# Redesigning a minibinder against a DNA transposition protein

The target was a DNA transposition protein from Acetobacteraceae, or possibly one domain of it: MTRTIKASGQASLFDWQPPEAVVEFDPFVIRANSFSGRLSRAISIALDTSSSSRAEIADRMGRHMGRTISVNVLNAYASVAREDHQISVPRFDALVAATGDRRLLEFVARDHGWAVIDRHYLPCVELAAMAEHRAALGRRERELRASVRRGMR

The starting design was a helical minibinder of 94 residues: SKIKKELKKVQKEENEIVESGGNNEKELEKVQKKLMKVVKEAKNSHQAAIEVSIQIKAQYEFAREQAKKGKNAKLFRILERYEEKAMDELLGLN

Modelled complex:
Amino acid sequence: MTRTIKASGQASLFDWQPPEAVVEFDPFVIRANSFSGRLSRAISIALDTSSSSRAEIADRMGRHMGRTISVNVLNAYASVAREDHQISVPRFDALVAATGDRRLLEFVARDHGWAVIDRHYLPCVELAAMAEHRAALGRRERELRASVRRGMR
Amino acid sequence: SKIKKELKKVQKEENEIVESGGNNEKELEKVQKKLMKVVKEAKNSHQAAIEVSIQIKAQYEFAREQAKKGKNAKLFRILERYEEKAMDELLGLN
């Protein structure tokens, strides 16, 4: 991706991209025979696509948790070769915080039938649900009015 | 999806006009008409309505901030009206 950053503190409208409601890893690139394998691939991609180095990410994870996280340990989590190096939930949370990569949370949520969205857009989801409910009520009202007319005959 | 691709095209067009200062109001109105066509198609699907509403909100928030930084009050108000019209149509809020 070519950097086209304008003056400090401002983004160009030409660089702006519409947000995706849900962002996820390409299922093909994280494909593996086990959850552990898919998770290791997902972590590897999150680290490789980050603007931060693995050393920087490990440092942020450590600051988040209040204990040291080595780059070697982080590399182990990203390795599909070792199922015995599974990341703990607290360290996974620290990784999400350190990378800001919402795809890591979506990875877990998708198999449960849920999706991760930015809370800033939650009102849009709520309004769409209300609009659908209003439409359903309108259809029911029209059906009832028709029934009343038939009964008055 | 086809609706997302059409929306991105319309949004890019609108952003280009906004970045130029919004001096071409006729072109901005043409882009709004294109947006309304996308909105009318998207309102037929609950999932599409959600996705499009998020993208509309995000785009107009960014565009209005640019108009505010440029001290272009007229453009800011036009963008407010365009967002409101699109959201009302998309979500049936009229």
């Amino acid at each position: 991706m070519t950097r086209t950053i304008k003056a400090s503190g401002q983004a160009s409208l030409f660089d702006w991209q519409p947000p995706e409601a849900v962002v996820e890893f390409d299922p093909f690139v994280i494909r593996a025979n086990s959850f552990s394998g898919r998770l290791s691939r997902a972590i590897s991609i999150a680290l490789d696509t980050s603007s931060s180095s693995r050393a920087e990410i490990a440092d942020r994870m450590g600051r988040h948790m209040g204990r040291t996280i080595s780059v070697n340990v982080l590399n182990a989590y990203a390795s599909v070769a070792r199922e015995d190096h599974q990341i703990s939930v607290p360290r996974f949370d620290a990784l999400v915080a350190a990378t800001g990569d919402r795809r890591l949370l979506e990875f877990v949520a998708r198999d449960h039938g849920w999706a991760v969205i930015d809370r800033h857009y939650l009102p849009c989801v709520e309004l769409a649900a209300m609009a659908e409910h209003r439409a359903a009520l309108g259809r029911r009202e029209r059906e009832l009015r028709a029934s009343v007319r038939r009964g008055m005959r | 999806s086809k609706i997302k691709k059409e929306l991105k095209k319309v949004q890019k067009e609108e952003n280009e006009i906004v970045e130029s200062g919004g001096n071409n109001e006729k072109e901005l109105e043409k882009v709004q008409k294109k947006l309304m066509k996308v909105v009318k198609e998207a309102k037929n699907s609950h999932q599409a309505a959600i996705e499009v509403s998020i993208q509309i909100k995000a785009q107009y928030e960014f565009a209005r901030e640019q108009a505010k930084k440029g001290k272009n009050a007229k453009l800011f108000r036009i963008l407010e009206r365009y967002e409101e019209k699109a959201m009302d149509e998309l979500l049936g809020l009229n």

The target site combined a mostly extended stretch, from Q10 to V23, with I117 and a helical face running from H120 to R134. Binder helix 1 lay along the first region, helix 3 spanned both, and the end of helix 4 met the helical face.

All structures and outcomes here came from a structural model and remain unverified predictions. Each round was compared with the reference, the best design up to that point. Substitutions always refer to the binder.

## Round 1: Q11→M and L91→I

Q11, in helix 1, grazed target P18, while L91, in helix 4, rested on target L127 and A128. The pair was predicted to be harmless and was not kept. M11 settled against P18, but I91 missed A128, and binder G92 lost its backbone hydrogen bond to target R134. These changes may have cancelled out.

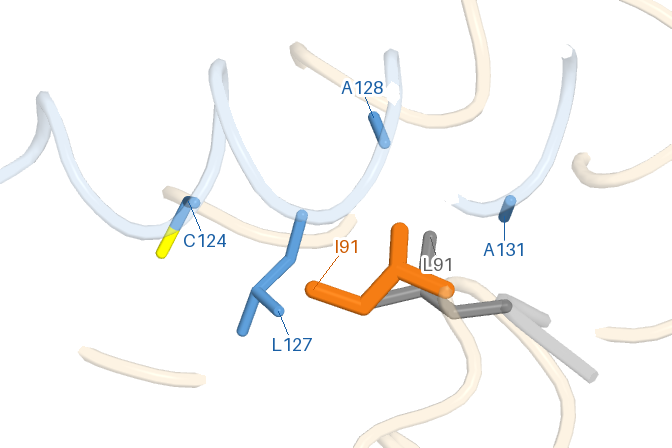
L91→I beside target L127 and A128, with the old side chain gray, the new one orange and target residues blue. Dashes in these pictures mark polar contacts in a single prediction; only those that persist from model to model count as bonds in the text.

## Round 2: I50→V

I50, in helix 3, lay against target V125 and A128. Shortening it made no appreciable predicted difference, and the reference stayed. Valine only brushed those residues, suggesting that a snug fit here was dispensable.

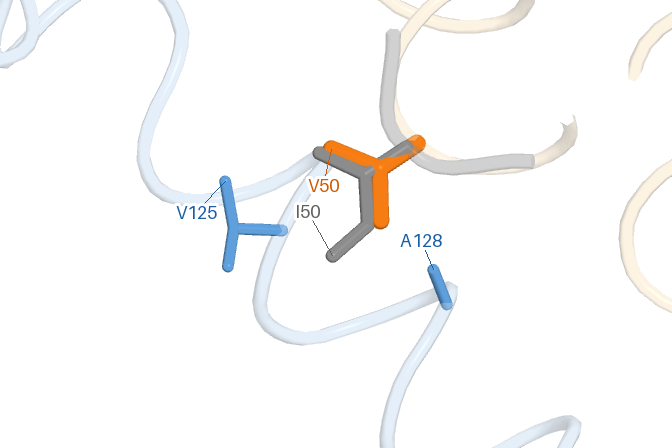
I50→V with target V125 and A128.

## Round 3: E16→D

E16, in helix 1, leaned on target F14. The substitution was predicted to be neutral and was set aside. The shorter aspartate had no lasting contact with the target, so the F14 contact probably contributed little.

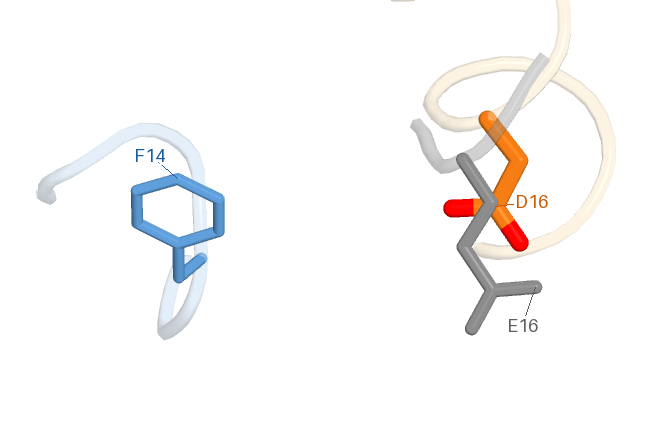
E16→D with target F14.

## Round 4: N15→M, I50→V and E61→Q

N15, in helix 1, touched target L13. In helix 3, I50 met target V125 and A128, and E61 hydrogen-bonded to target H120. The combination brought a large predicted loss and was discarded. The model could not place the binder reliably. Since V50 had been tolerated alone, suspicion fell on the other substitutions or their combined effect.

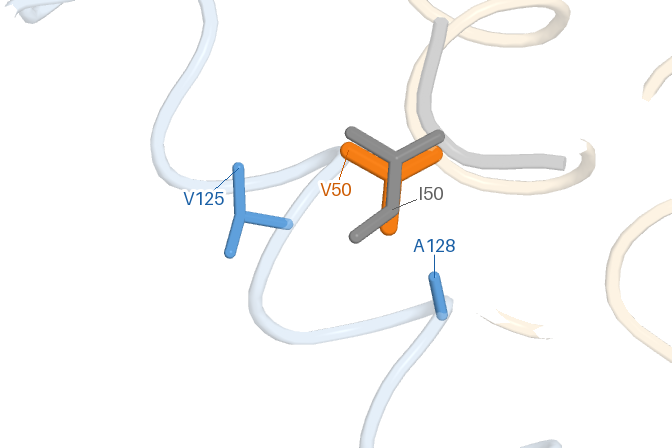
I50→V with target V125 and A128.

## Round 5: N15→Q and I54→R

N15 adjoined target L13, and I54, in helix 3, nestled among target A21, Y121 and C124. This variant was predicted to destabilize the complex severely and was dropped. No dependable binding arrangement emerged. A long, charged arginine plausibly fitted that hydrophobic pocket poorly, although Q15 may have contributed.

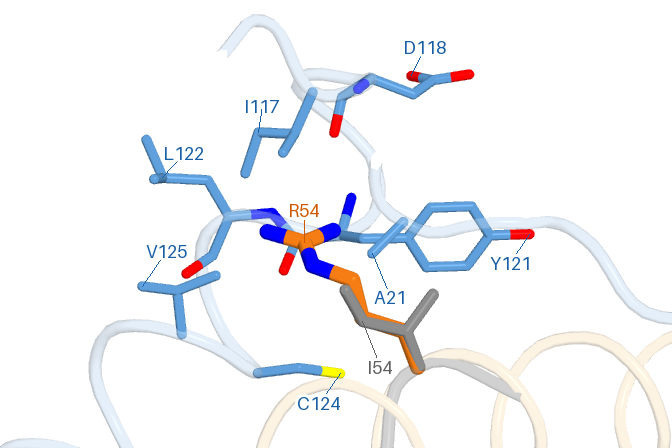
I54→R, overlaid on the earlier design's pose, with target A21, Y121 and C124.

## Round 6: E19→A and H46→L

E19, in helix 1, contacted target L13 and F14. H46, in helix 3, lay on target A128, A129 and E132, hydrogen-bonding to the last. Together the substitutions gave a predicted gain and entered the reference. A19 retained L13, and L46 retained A128 and E132 without the hydrogen bond. Nonpolar side chains may have been easier to bury here, but their separate effects were unknown.

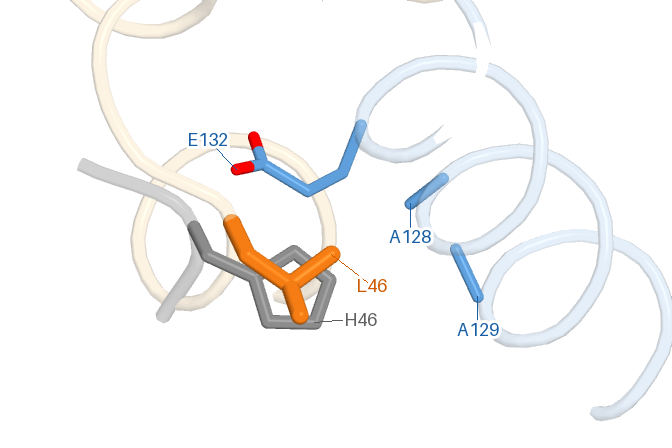
H46→L with target A128, A129 and E132.

## Round 7: L91→F

L91 covered target L127 and A128, and its backbone hydrogen-bonded to target R134. Phenylalanine was expected to enhance affinity and was carried forward. It preserved those contacts and also reached target A131. The broad ring probably covered this shallow, alanine-rich surface more fully.

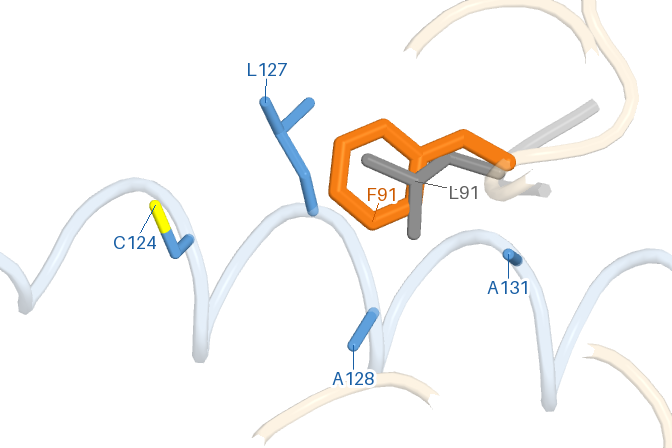
L91→F with target L127, A128 and A131.

## Round 8: Q59→E

Q59, in helix 3, skimmed target W16 and P18. The substitution was predicted to be harmful, so glutamine stayed. E59 pressed against W16, but binder Q11 and A19 lost contact with target P18 and F14, respectively. Placing a charge against this nonpolar stretch may have cost more than the packing returned.

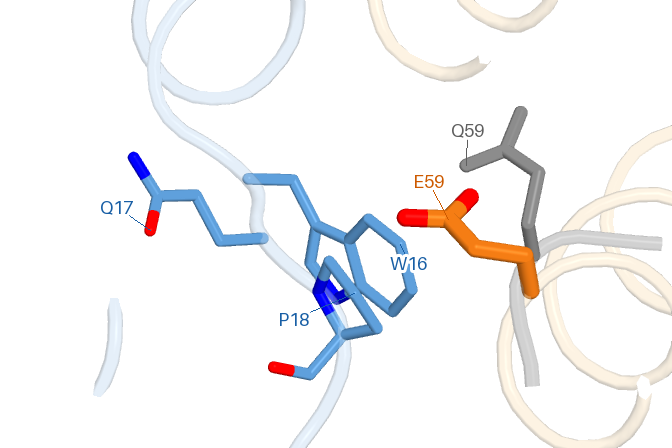
Q59→E with target W16, Q17 and P18.

## Round 9: E16→L, I54→T and E61→R

E16 touched target F14, I54 sat among target A21, Y121 and C124, and E61 lay against target H120 with a hydrogen bond. The set was expected to reduce affinity sharply and was rejected. The binder's position became uncertain. A smaller, polar side chain at 54 and a reversed charge at 61 were both plausible causes.

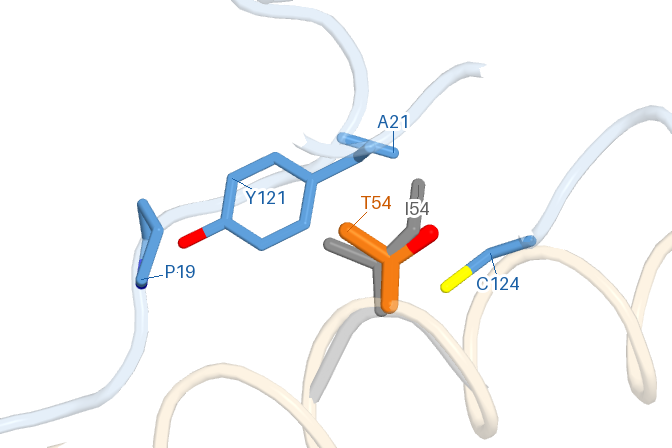
I54→T, overlaid on the earlier design's pose, with target A21, Y121 and C124.

## Round 10: A49→K

A49, in helix 3, only just reached target A128. Lysine was predicted to stabilize the complex and joined the reference. It lay across target A128 and A131 and formed a salt bridge with target E132. Its hydrocarbon stem and charged tip apparently suited a nonpolar patch with an acidic edge.

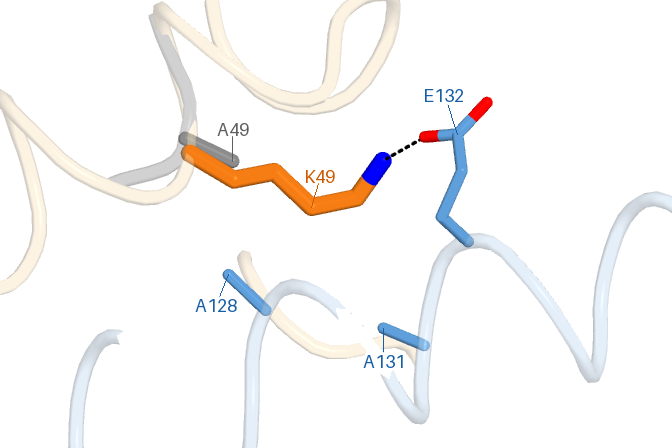
A49→K with target A128, A131 and E132.

## Round 11: I50→L, E51→R and F91→L

I50 touched target V125, E51 in helix 3 grazed target A21, and F91 covered target L127, A128 and A131. A large predicted loss ruled this variant out. L50 added A128, R51 found no stable partner, and L91 kept the ring's partners, while binder K49 slipped off A128 and A131 and binder S53 left target C124. Undoing round 7 probably hurt, and helix 3 may have shifted, but no single substitution could be blamed.

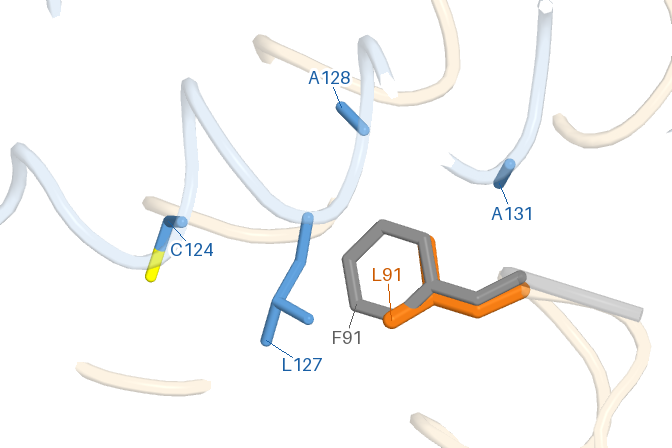
F91→L with target L127, A128 and A131.

## Round 12: E16→A and F62→Y

E16 by now had no persistent partner, while F62, in helix 3, rested on target L13 and W16. Predicted affinity was essentially unchanged, and neither substitution was kept. A16 brushed target F14. Y62 stayed on W16 and exchanged packing against L13 for a hydrogen bond to its backbone, perhaps an even trade.

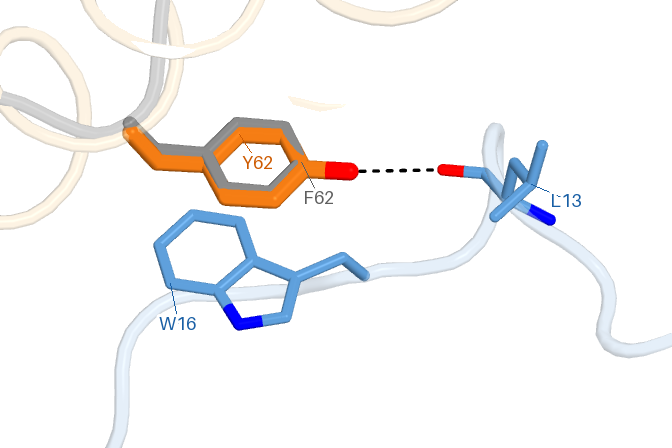
F62→Y with target L13 and W16.

## Round 13: Q55→N

Q55, in helix 3, touched target P18 and hydrogen-bonded to the backbone of target P19. Asparagine was predicted to be harmless but offered no reason to replace the reference. It kept P18 and lost the hydrogen bond, which therefore seemed of little value.

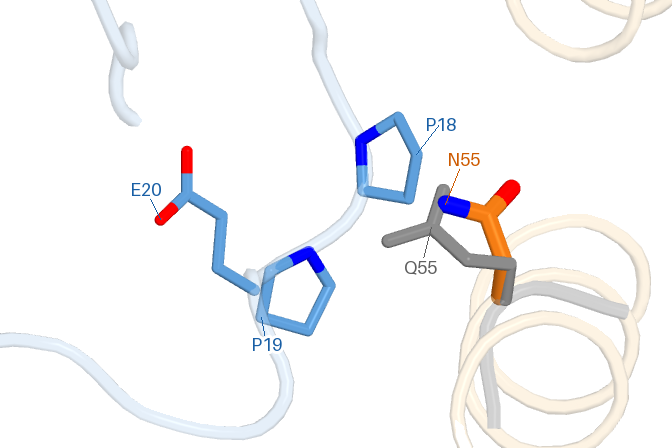
Q55→N with target P18, P19 and E20.

## Round 14: N15→M, A58→K and Q59→A

N15 grazed target W16. In helix 3, A58 met target P18, P19 and Y121, and Q59 skimmed W16 and P18. The trio was predicted to be helpful and became the new reference. M15 packed against W16, and A59 against W16 and P19. K58 lay along P19 and Y121 and hydrogen-bonded to the backbone of target E20 and A21.

Nonpolar cover for the tryptophan and a lysine reaching the loop backbone may both have helped, though neither was tested alone. The result also suggested that M15 was not the sole problem in round 4.

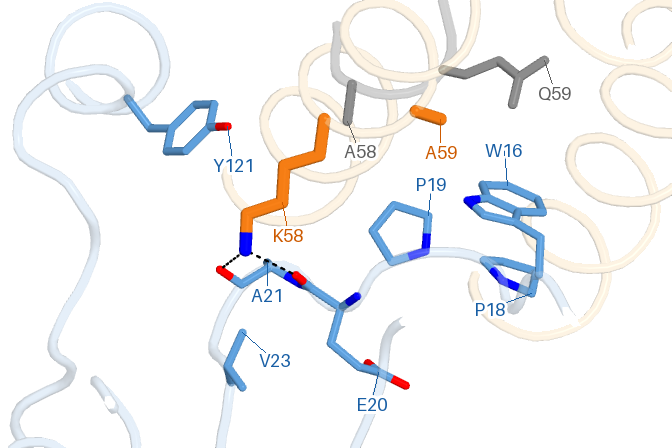
A58→K and Q59→A with target W16, P19, E20, A21 and Y121.

## Round 15: K4→R

K4, in helix 1, formed a salt bridge with target E20. Arginine gave neither a predicted gain nor a loss, and lysine remained. R4 scarcely reached E20, suggesting that this peripheral bridge mattered little.

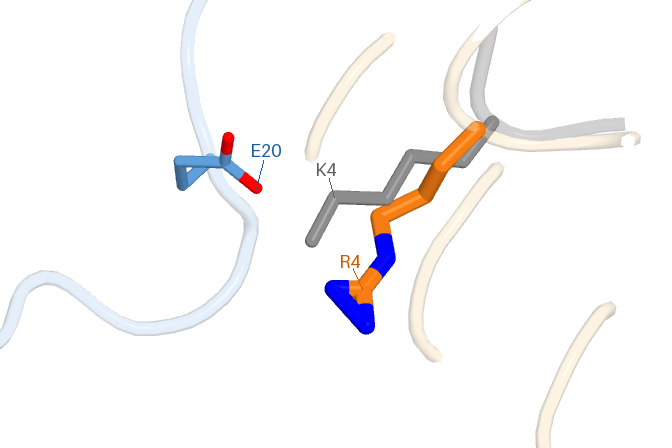
K4→R with target E20.

## Round 16: I54→A and K57→E

I54 was enclosed by target A21, I117, Y121 and C124, and K57, in helix 3, lay along target H120 and Y121. The pair was predicted to be very harmful and was abandoned. The model found no convincing placement. Alanine probably left the pocket underfilled, though the charge reversal at 57 could also have mattered.

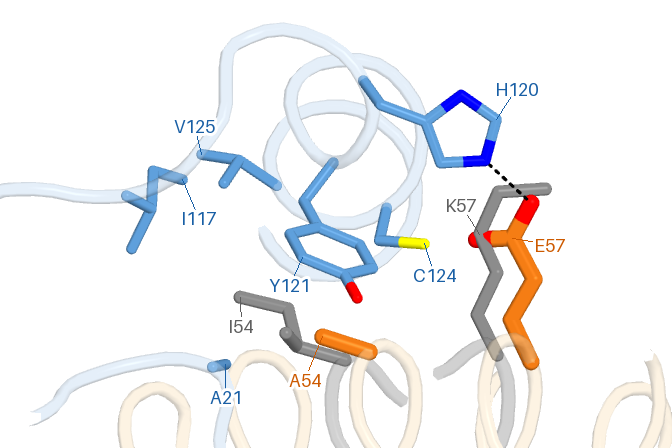
I54→A and K57→E with target A21, I117, H120, Y121 and C124.

## Round 17: Q11→M and K57→L

Q11 contacted target W16 and P18, and K57 flanked target H120 and Y121. These substitutions were expected to reduce affinity, so the reference stood. M11 kept only P18, and L57 traded H120 for target C124. Binder E61 lost its hydrogen bonds to H120 and Y121, and binder K58 lost its bond to the target A21 backbone. As M11 had been tolerated in round 1, removing the lysine was the likelier cause, perhaps by unsettling these polar neighbours.

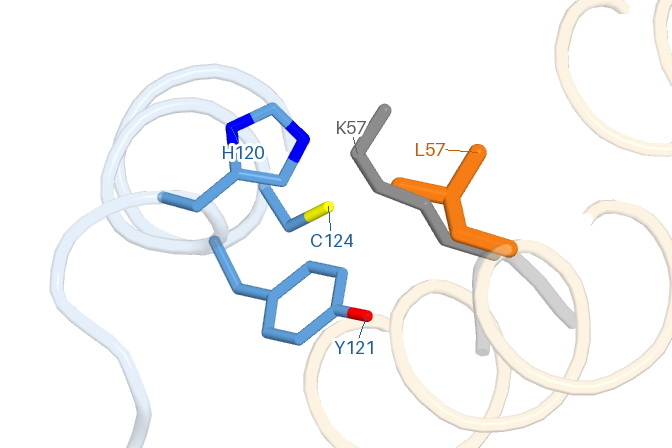
K57→L with target H120, Y121 and C124.

## The final design

The best design came from round 14: SKIKKELKKVQKEEMEIVASGGNNEKELEKVQKKLMKVVKEAKNSLQAKIEVSIQIKKAYEFAREQAKKGKNAKLFRILERYEEKAMDELFGLN

It carried N15→M, E19→A, H46→L, A49→K, A58→K, Q59→A and L91→F. It showed a large predicted gain over the start, with a confidently modelled interface.

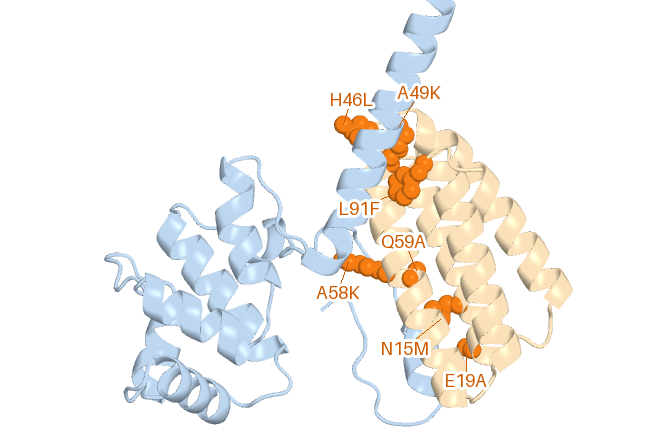
The final complex, with the target pale blue, the binder pale orange and the changed side chains as orange spheres.

## What this target wants from a binder

The predictions favored a hydrophobic centre on helix 3, with binder I54 filling the pocket of target A21, I117, Y121 and C124. Beside it, they favored keeping binder K57 and E61 against target H120 and Y121. Every variant that replaced I54, K57 or E61 was a predicted loss, although each included other substitutions.

Further along the target helix, the best-supported choices were an aromatic ring at binder position 91, covering L127, A128 and A131, and a lysine at 49, reaching E132. Binder L46 and A19 were favored as a pair. Along the target's extended stretch, the predictions favored binder M15, K58 and A59 as a set, with an aromatic side chain at 62, giving nonpolar cover to W16 and hydrogen bonds to the loop backbone.

Binder positions 4, 16, 50 and 55 tolerated conservative changes. The predictions argued against glutamate at 59, against giving up the ring at 91, and against charged, polar or undersized side chains at 54.